# Nanobody variants against a bacterial DUF4258 domain-containing protein

Target sequence: MGRRRIARLVKAGEYQMTRHAYDQMIARDIFIRQVEDAVVNGRVAGRWAERDGEKLAIIGERFNGDFIKVVVKDSEIPKVITVCYPYEEID

Starting nanobody (numbered sequentially): EVQLVESGGGLVQAGGSLRLSCAASGFTDDNTNNYWYRQAPGKQRVVVASITFLGKTQYSNSVKGRFTISRDNAKNTVYLQMNSLKPEDTAVYYCARFEILGDIVRLHWGQGTQVTVSS

This is the structural model for those sequences.
């Protein structure tokens, strides 16, 4: 699978979130469009190979000079695992 | 058995207006965001409007200033007021709302309502 496939699916709303990522998005007042735009247009800042799939950390701009970090798992249905600010540690 | 049912679509001339409704039932929480997506012929579905639990709204650049999302919590209904419609707004419009399923969260979709804007 790959970044283009993830971007296509996420843009169409065809993805899942962990409960943690959803709560993070709500708590930080981050709109779904900003998460989707980050995945589609953002810069890959990290990659991790795991037993059951690759994770991508993507940095995207939500407003002029404001950035968010989205961690997405590259699975058949993409899964957003983390939504946070770039200076926050990835759990 | 959660449900989202869209209504209010139809044929309208360019420059006209339509109001879409999305009636929700079966959801057990009030703490979710609501969205309108659209899918134009031959294109992928994209989000055009969102409203948070607290009432904050966001729009795609293509509809900003023309479309307004709103919510009536007493009726469990979300609306999309579409003004100054253009032929490029022709699409199936879907309302969506996150559904919490244990450890995962995913969008639940309505069946969609067709909007056709003639020139």
């Amino acid at each position: 699978m790959g970044r283009r496939r993830i971007a296509r699916l996420v843009k169409a709303g065809e993805y899942q979130m962990t409960r943690h990522a959803y709560d993070q998005m709500i708590a930080r007042d981050i709109f779904i469009r900003q998460v989707e735009d980050a995945v589609v247009n953002g810069r890959v800042a990290g990659r991790w190979a795991e037993r059951d799939g690759e994770k991508l950390a993507i940095i995207g701009e939500r407003f002029n000079g404001d950035f968010i970090k989205v961690v997405v798992k590259d699975s058949e249905i993409p899964k957003v695992i983390t939504v946070c600010y770039p200076y926050e540690e990835i759990d | 058995e959660v449900q989202l049912v869209e209504s209010g679509g139809g044929l309208v001339q360019a420059g006209g207006s339509l109001r879409l409704s999305c009636a929700a039932s079966g959801f057990t929480d009030d703490n979710t965001n609501n969205y309108w997506y659209r899918q134009a012929p031959g294109k992928q579905r994209v989000v055009v409007a969102s409203i948070t639990f607290l009432g904050k709204t966001q729009y795609s650049n293509s509809v900003k200033g023309r479309f307004t999302i709103s919510r009536d919590n007493a009726k469990n209904t979300v609306y999309l007021q579409m003004n100054s419609l253009k032929p490029e707004d022709t699409a199936v419009y879907y309302c969506a709302r996150f559904e919490i399923l244990g450890d995962i969260v995913r969008l639940h979709w309505g069946q969609g309502t067709q909007v056709t804007v003639s020139s």

All structures and binding effects described here are computed, not measured.

## 1. Q58F/I104Q

If you make Q58F/I104Q in this binder, predicted binding goes down. In the parent sequence, Q58 of CDR2 rests against target F31 and R33, while I104 of CDR3 only grazes target Q16, M17 and K79. The variant cannot be placed reliably on the target, so contacts do not show which mutation is responsible. Neither is kept.

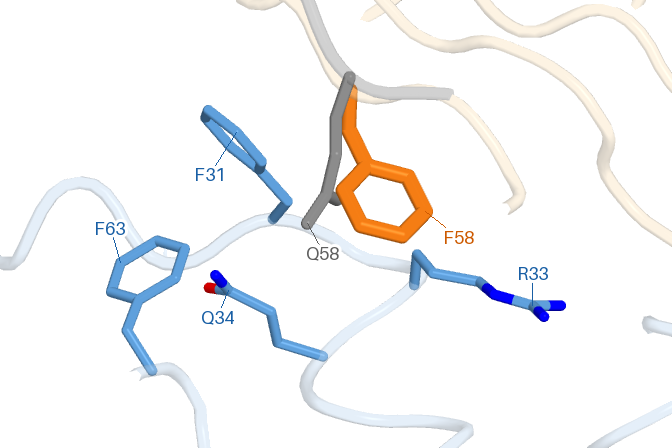
Q58F near target F31 and R33, with the old side chain in gray, the new one in orange and target residues in blue. Dashes in these pictures mark polar contacts in a single prediction; the text goes by what most predictions agree on, which may be fewer bonds.

## 2. T57I/V105M

The T57I/V105M variant has modelled binding on par with the parent sequence, which stays. Like valine, M105 in CDR3 lies against target R19 and Y22 and hydrogen-bonds to target M17, backbone to backbone. Position 57 loses a faint contact with target F31.

Elsewhere, gains such as a hydrogen bond from binder N33 to target Y22 may offset losses such as the salt bridge from binder R45 to target E14.

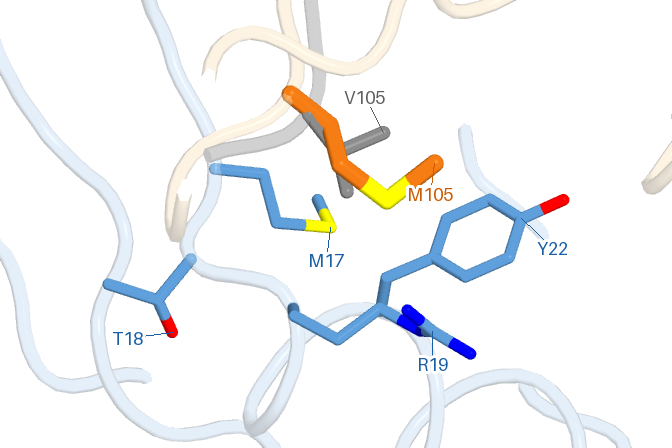
V105M beside target M17, R19 and Y22.

## 3. T57V/Q58I

Carrying T57V/Q58I, the binder is expected to bind like the parent sequence. I58 covers target F31 and R33 as glutamine does, suggesting that the amide is dispensable, and V57 makes no lasting contact. The backbone of binder Y59 gains a hydrogen bond to target R33, while binder R45 and V46 lose their links to target E14 and K11. The pair is not adopted.

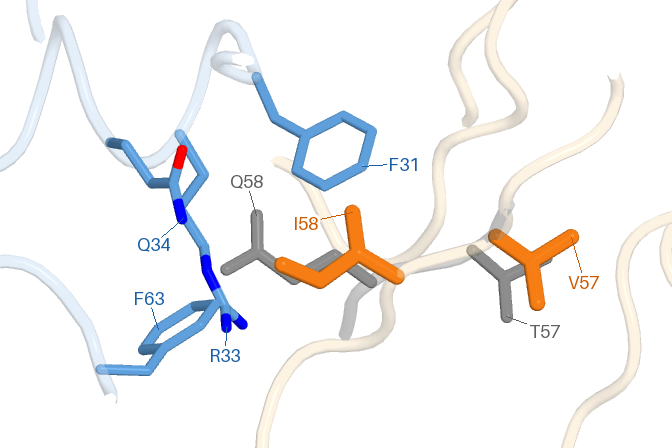
T57V/Q58I near target F31 and R33.

## 4. Y59R/F98Y

The binder is changed by Y59R/F98Y, and what follows is a large impairment of predicted binding. In the parent sequence, F98 of CDR3 sits among target M17, Y22, M25 and I32, while Y59 only skims target R33. A hydroxyl may be costly to bury in that hydrophobic patch, but the variant has no dependable pose and the mutations are not separated. Both are dropped.

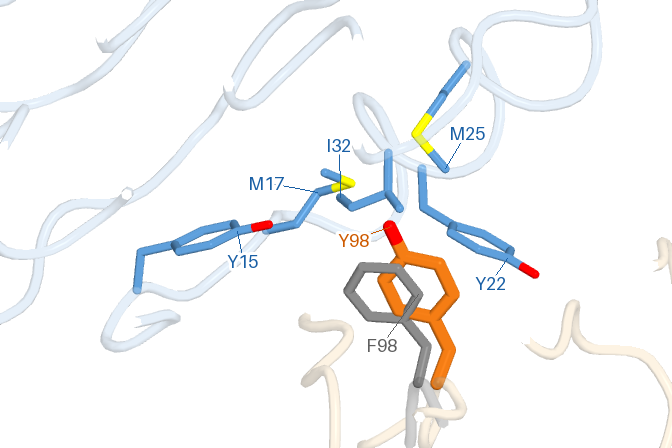
F98Y among target M17, Y22, M25 and I32.

## 5. T57L/F98G

Per the model, T57L/F98G probably impairs recognition of the target severely, and it is discarded. No trustworthy pose emerges. Glycine removes the ring that fills the target's hydrophobic patch. That seems the likelier cause, since T57 hardly reaches target F31 and is replaced without net harm in variants 2 and 3.

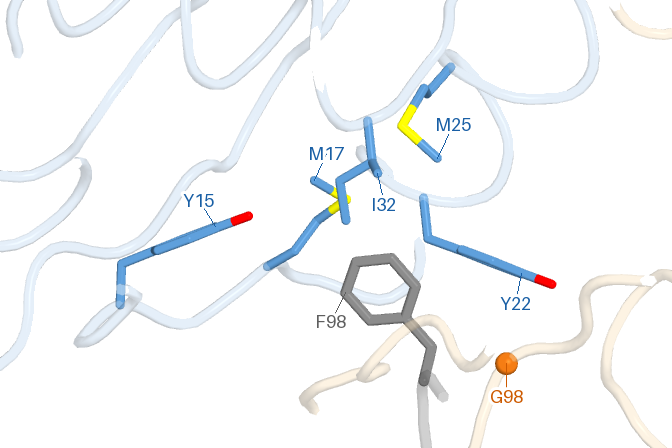
F98G among target M17, Y22, M25 and I32.

## 6. L107F

If you make L107F in this parent sequence, computed binding falls sharply. L107 in CDR3 lies against target G13 and I32. Phenylalanine is also hydrophobic, though larger and flatter, but with no reliable pose the contacts cannot explain the fall. The parent sequence is unchanged.

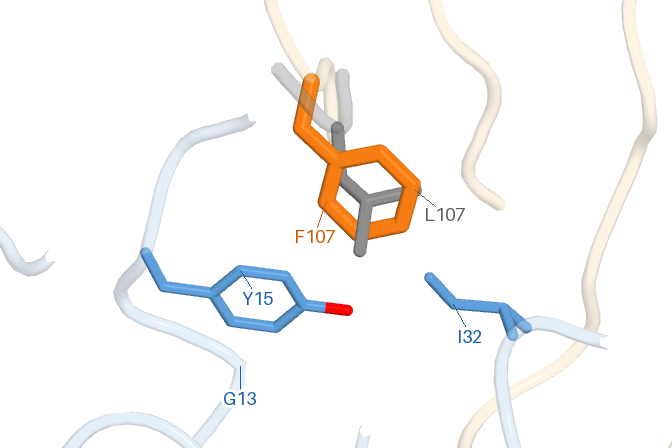
L107F near target G13, Y15 and I32.

## 7. S50A/G102E

For the S50A/G102E variant, predicted binding is weaker than that of the parent sequence. Both original residues are marginal: S50 of CDR2 brushes target F31, and G102 of CDR3 brushes target R19. Replacing glycine could restrict the loop's shape, but the variant's placement is too uncertain to tell. It is set aside.

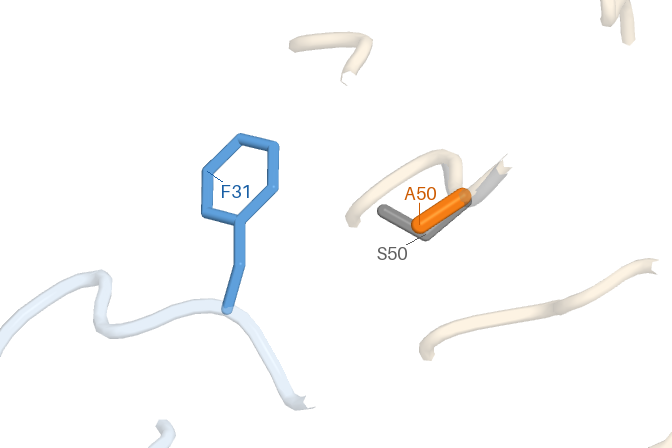
S50A beside target F31.

## 8. L54E

Carrying L54E, the binder is predicted to bind like the parent sequence. Neither leucine nor glutamate at this CDR2 position holds a persistent contact with the target, so the new charge apparently finds no partner. Leucine stays.

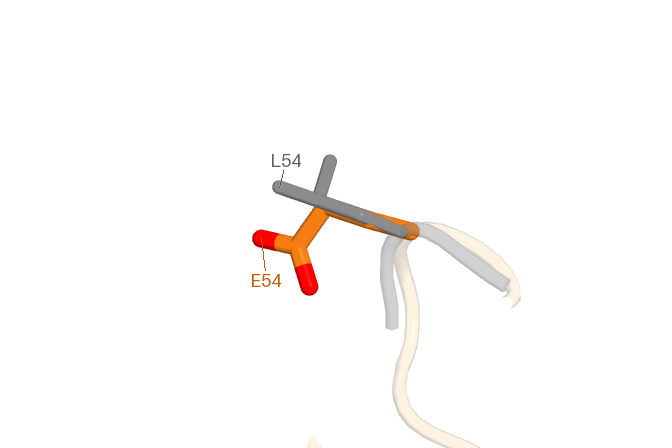
L54E, with the old binder laid onto the new pose and no target residue close enough to draw.

## 9. Q58D

The binder is changed by Q58D, and the modelled result is a large enhancement of binding. D58 still rests on target F31 and now forms a salt bridge with target R33, against which the neutral glutamine merely packs. Pairing with that positive charge is the likely source of the gain.

In addition, the backbone of binder Y59 hydrogen-bonds to target R33, binder Y37 packs against target E36, and binder F53 reaches target I26. This variant becomes the parent sequence.

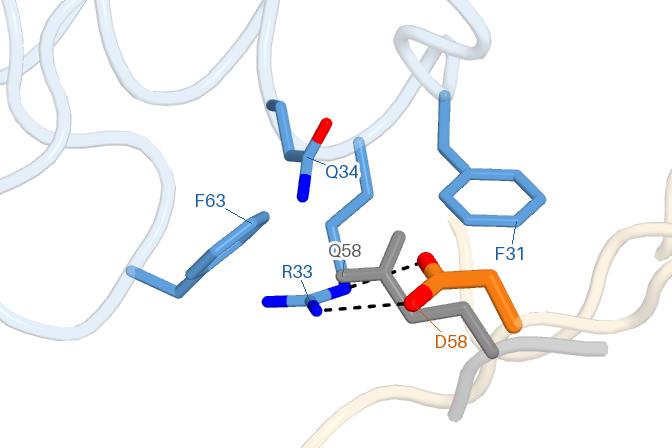
Q58D near target F31 and R33.

## 10. D58Y

Per the model, D58Y probably impairs recognition greatly. Tyrosine lies against target F31 and R33 but cannot form the salt bridge, which suggests that packing is no substitute for charge here. Binder Y37 also loses its hydrogen bond and packing with target E36, and binder R45 no longer presses on target A12. D58 is retained.

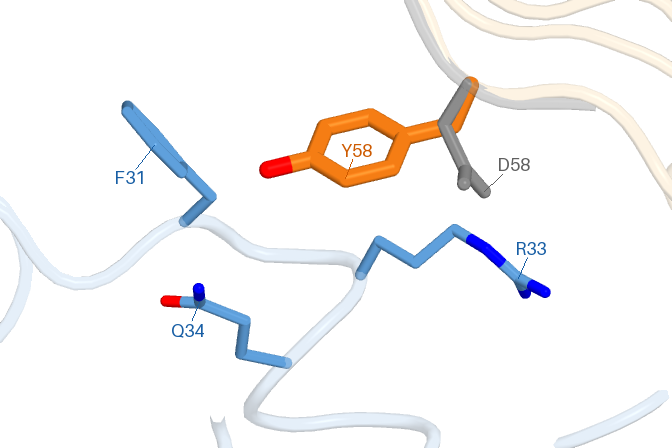
D58Y near target F31 and R33, with the old binder laid onto the new pose.

## 11. S50A

If you make S50A alone, predicted binding stays put. The slight contact with target F31 fades, as does that between binder F53 and target I26, so neither appears essential. This points toward G102E as the trouble in variant 7, although the parent sequence differs. S50A is not carried forward.

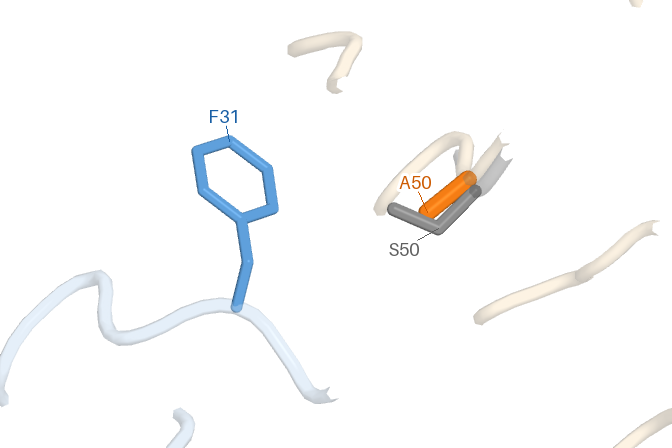
S50A next to target F31.

## 12. K56T/I100Q

The K56T/I100Q variant has computed binding on par with the parent sequence and is not adopted. T56 in CDR2 keeps lysine's contact with target F31 but gives up its salt bridge to target D29. Q100 in CDR3 leans on target R19 as isoleucine does, with some repacking around binder F98 and V105. The bridge to target D29 thus seems less important than the one to R33.

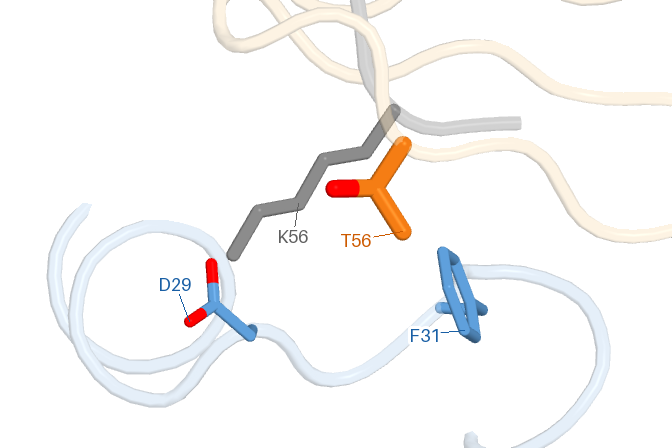
K56T beside target D29 and F31.

## 13. T32V/D103Q

Carrying T32V/D103Q, the binder is modelled as binding like the parent sequence, which remains in place. Position 32 in CDR1 only grazes target Y22 either way. Position 103 in CDR3 keeps its hydrogen bond to target R19. That bond joins the backbones, which may be why the side chain's charge matters little.

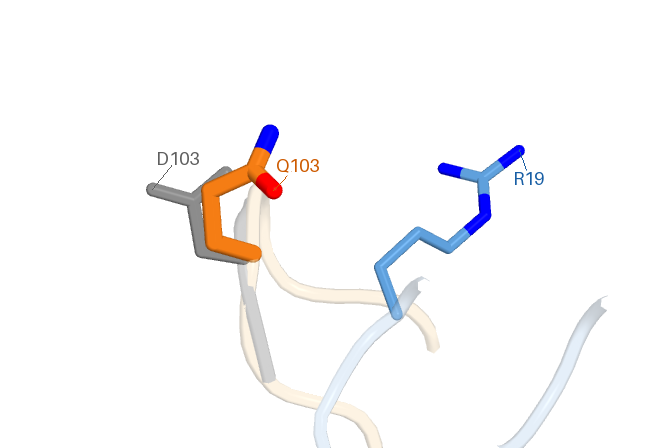
D103Q beside target R19.

## 14. S50Y

The binder is changed by S50Y, and a large impairment of binding is predicted. Where serine scarcely meets target F31, tyrosine presses against F31, I32 and R33. However, binder Y37, R45 and F98 lose their packing with target E36, A12 and M25, respectively. The bulky ring may wedge the surfaces apart, and serine is kept.

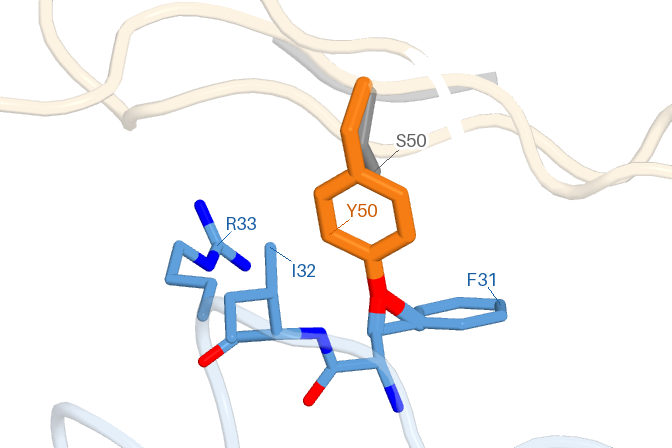
S50Y near target F31, I32 and R33.

## 15. D29F/L107F

Per the model, D29F/L107F probably enhances recognition, and both mutations enter the parent sequence. Binder position 29 in CDR1 has no stable target contact before or after. F107 keeps leucine's contact with target G13 and trades target I32 for the aromatic Y15, while binder F98 loses touch with target M25.

Ring-to-ring packing could help, yet L107F alone is strongly unfavorable in variant 6. The difference may lie in D29F or in the presence of D58, and the contacts do not settle which.

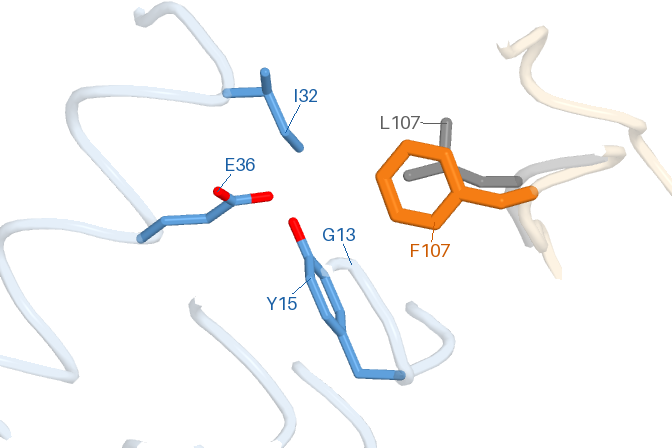
L107F near target G13, Y15, I32 and E36.

## 16. D103W

If you make D103W in this binder, expected binding holds steady. Even tryptophan preserves the main-chain hydrogen bond to target R19, and it adds no new contact. As in variant 13, this position appears to act through its backbone. Aspartate stays.

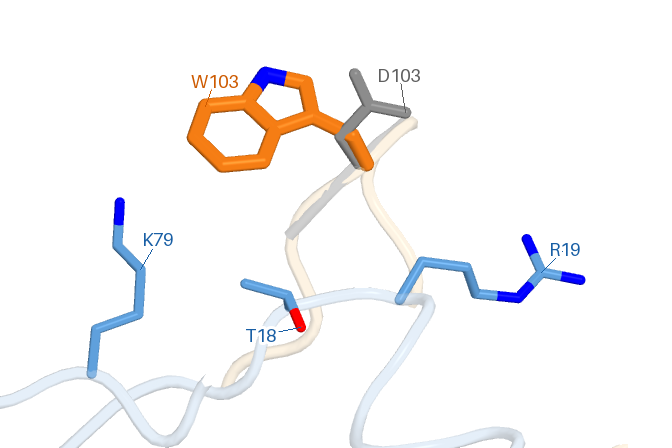
D103W near target T18, R19 and K79.

## 17. N33S/D58Q

For the N33S/D58Q variant, predicted binding is far weaker than that of the parent sequence, so it is rejected. Q58 still meets target F31, but target R33 loses both the salt bridge and its hydrogen bond to the backbone of binder Y59. In CDR1, binder N33 skims target Y22, M25 and I26, and serine skims only Y22 and I26. Variants 9 and 10 suggest that the lost charge is the main cause, though N33S may contribute.

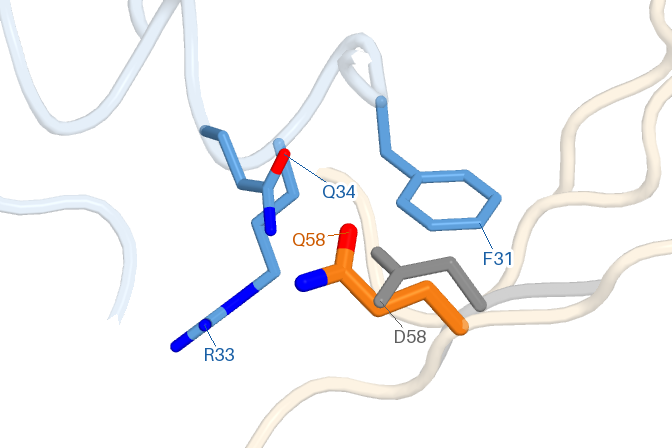
D58Q near target F31 and R33.

## Final design

The best design is D29F/Q58D/L107F, predicted with a confident interface to bind far better than the starting nanobody.

Final sequence: EVQLVESGGGLVQAGGSLRLSCAASGFTFDNTNNYWYRQAPGKQRVVVASITFLGKTDYSNSVKGRFTISRDNAKNTVYLQMNSLKPEDTAVYYCARFEILGDIVRFHWGQGTQVTVSS

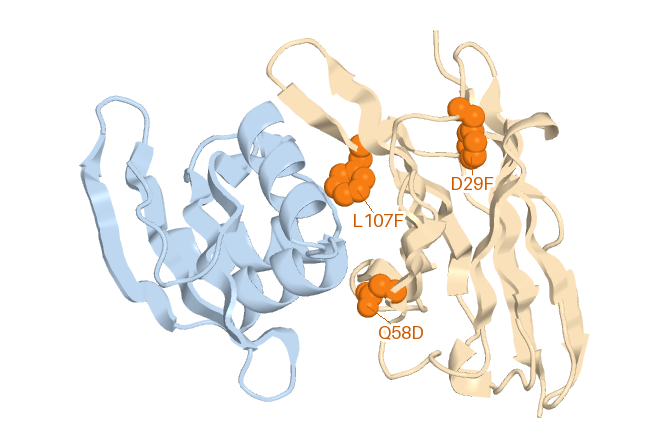
The final complex, with the target in pale blue, the binder in pale orange and the D29F/Q58D/L107F side chains as orange spheres.

## What this target wants from a binder

The predictions most clearly favor aspartate at binder position 58, where it pairs with target R33 and rests on F31. They also favor keeping binder F98 against the hydrophobic patch of target M17, Y22 and I32, although it is only changed alongside other mutations. Position 107 carries a hydrophobic side chain against target G13, with phenylalanine favored only in the company of binder F29 and D58.

Binder positions 103 and 105 bond through their backbones to target R19 and M17, and they tolerate the side chains tried. Framework residues Y37, Q44, R45, V46, V47 and W109 extend the interface, including a hydrogen bond from Y37 to target E36, but their preferences are untested.

The predictions argue against removing the charge at 58, disturbing F98, putting a bulky ring in place of the small residue at 50 and, less certainly, replacing G102.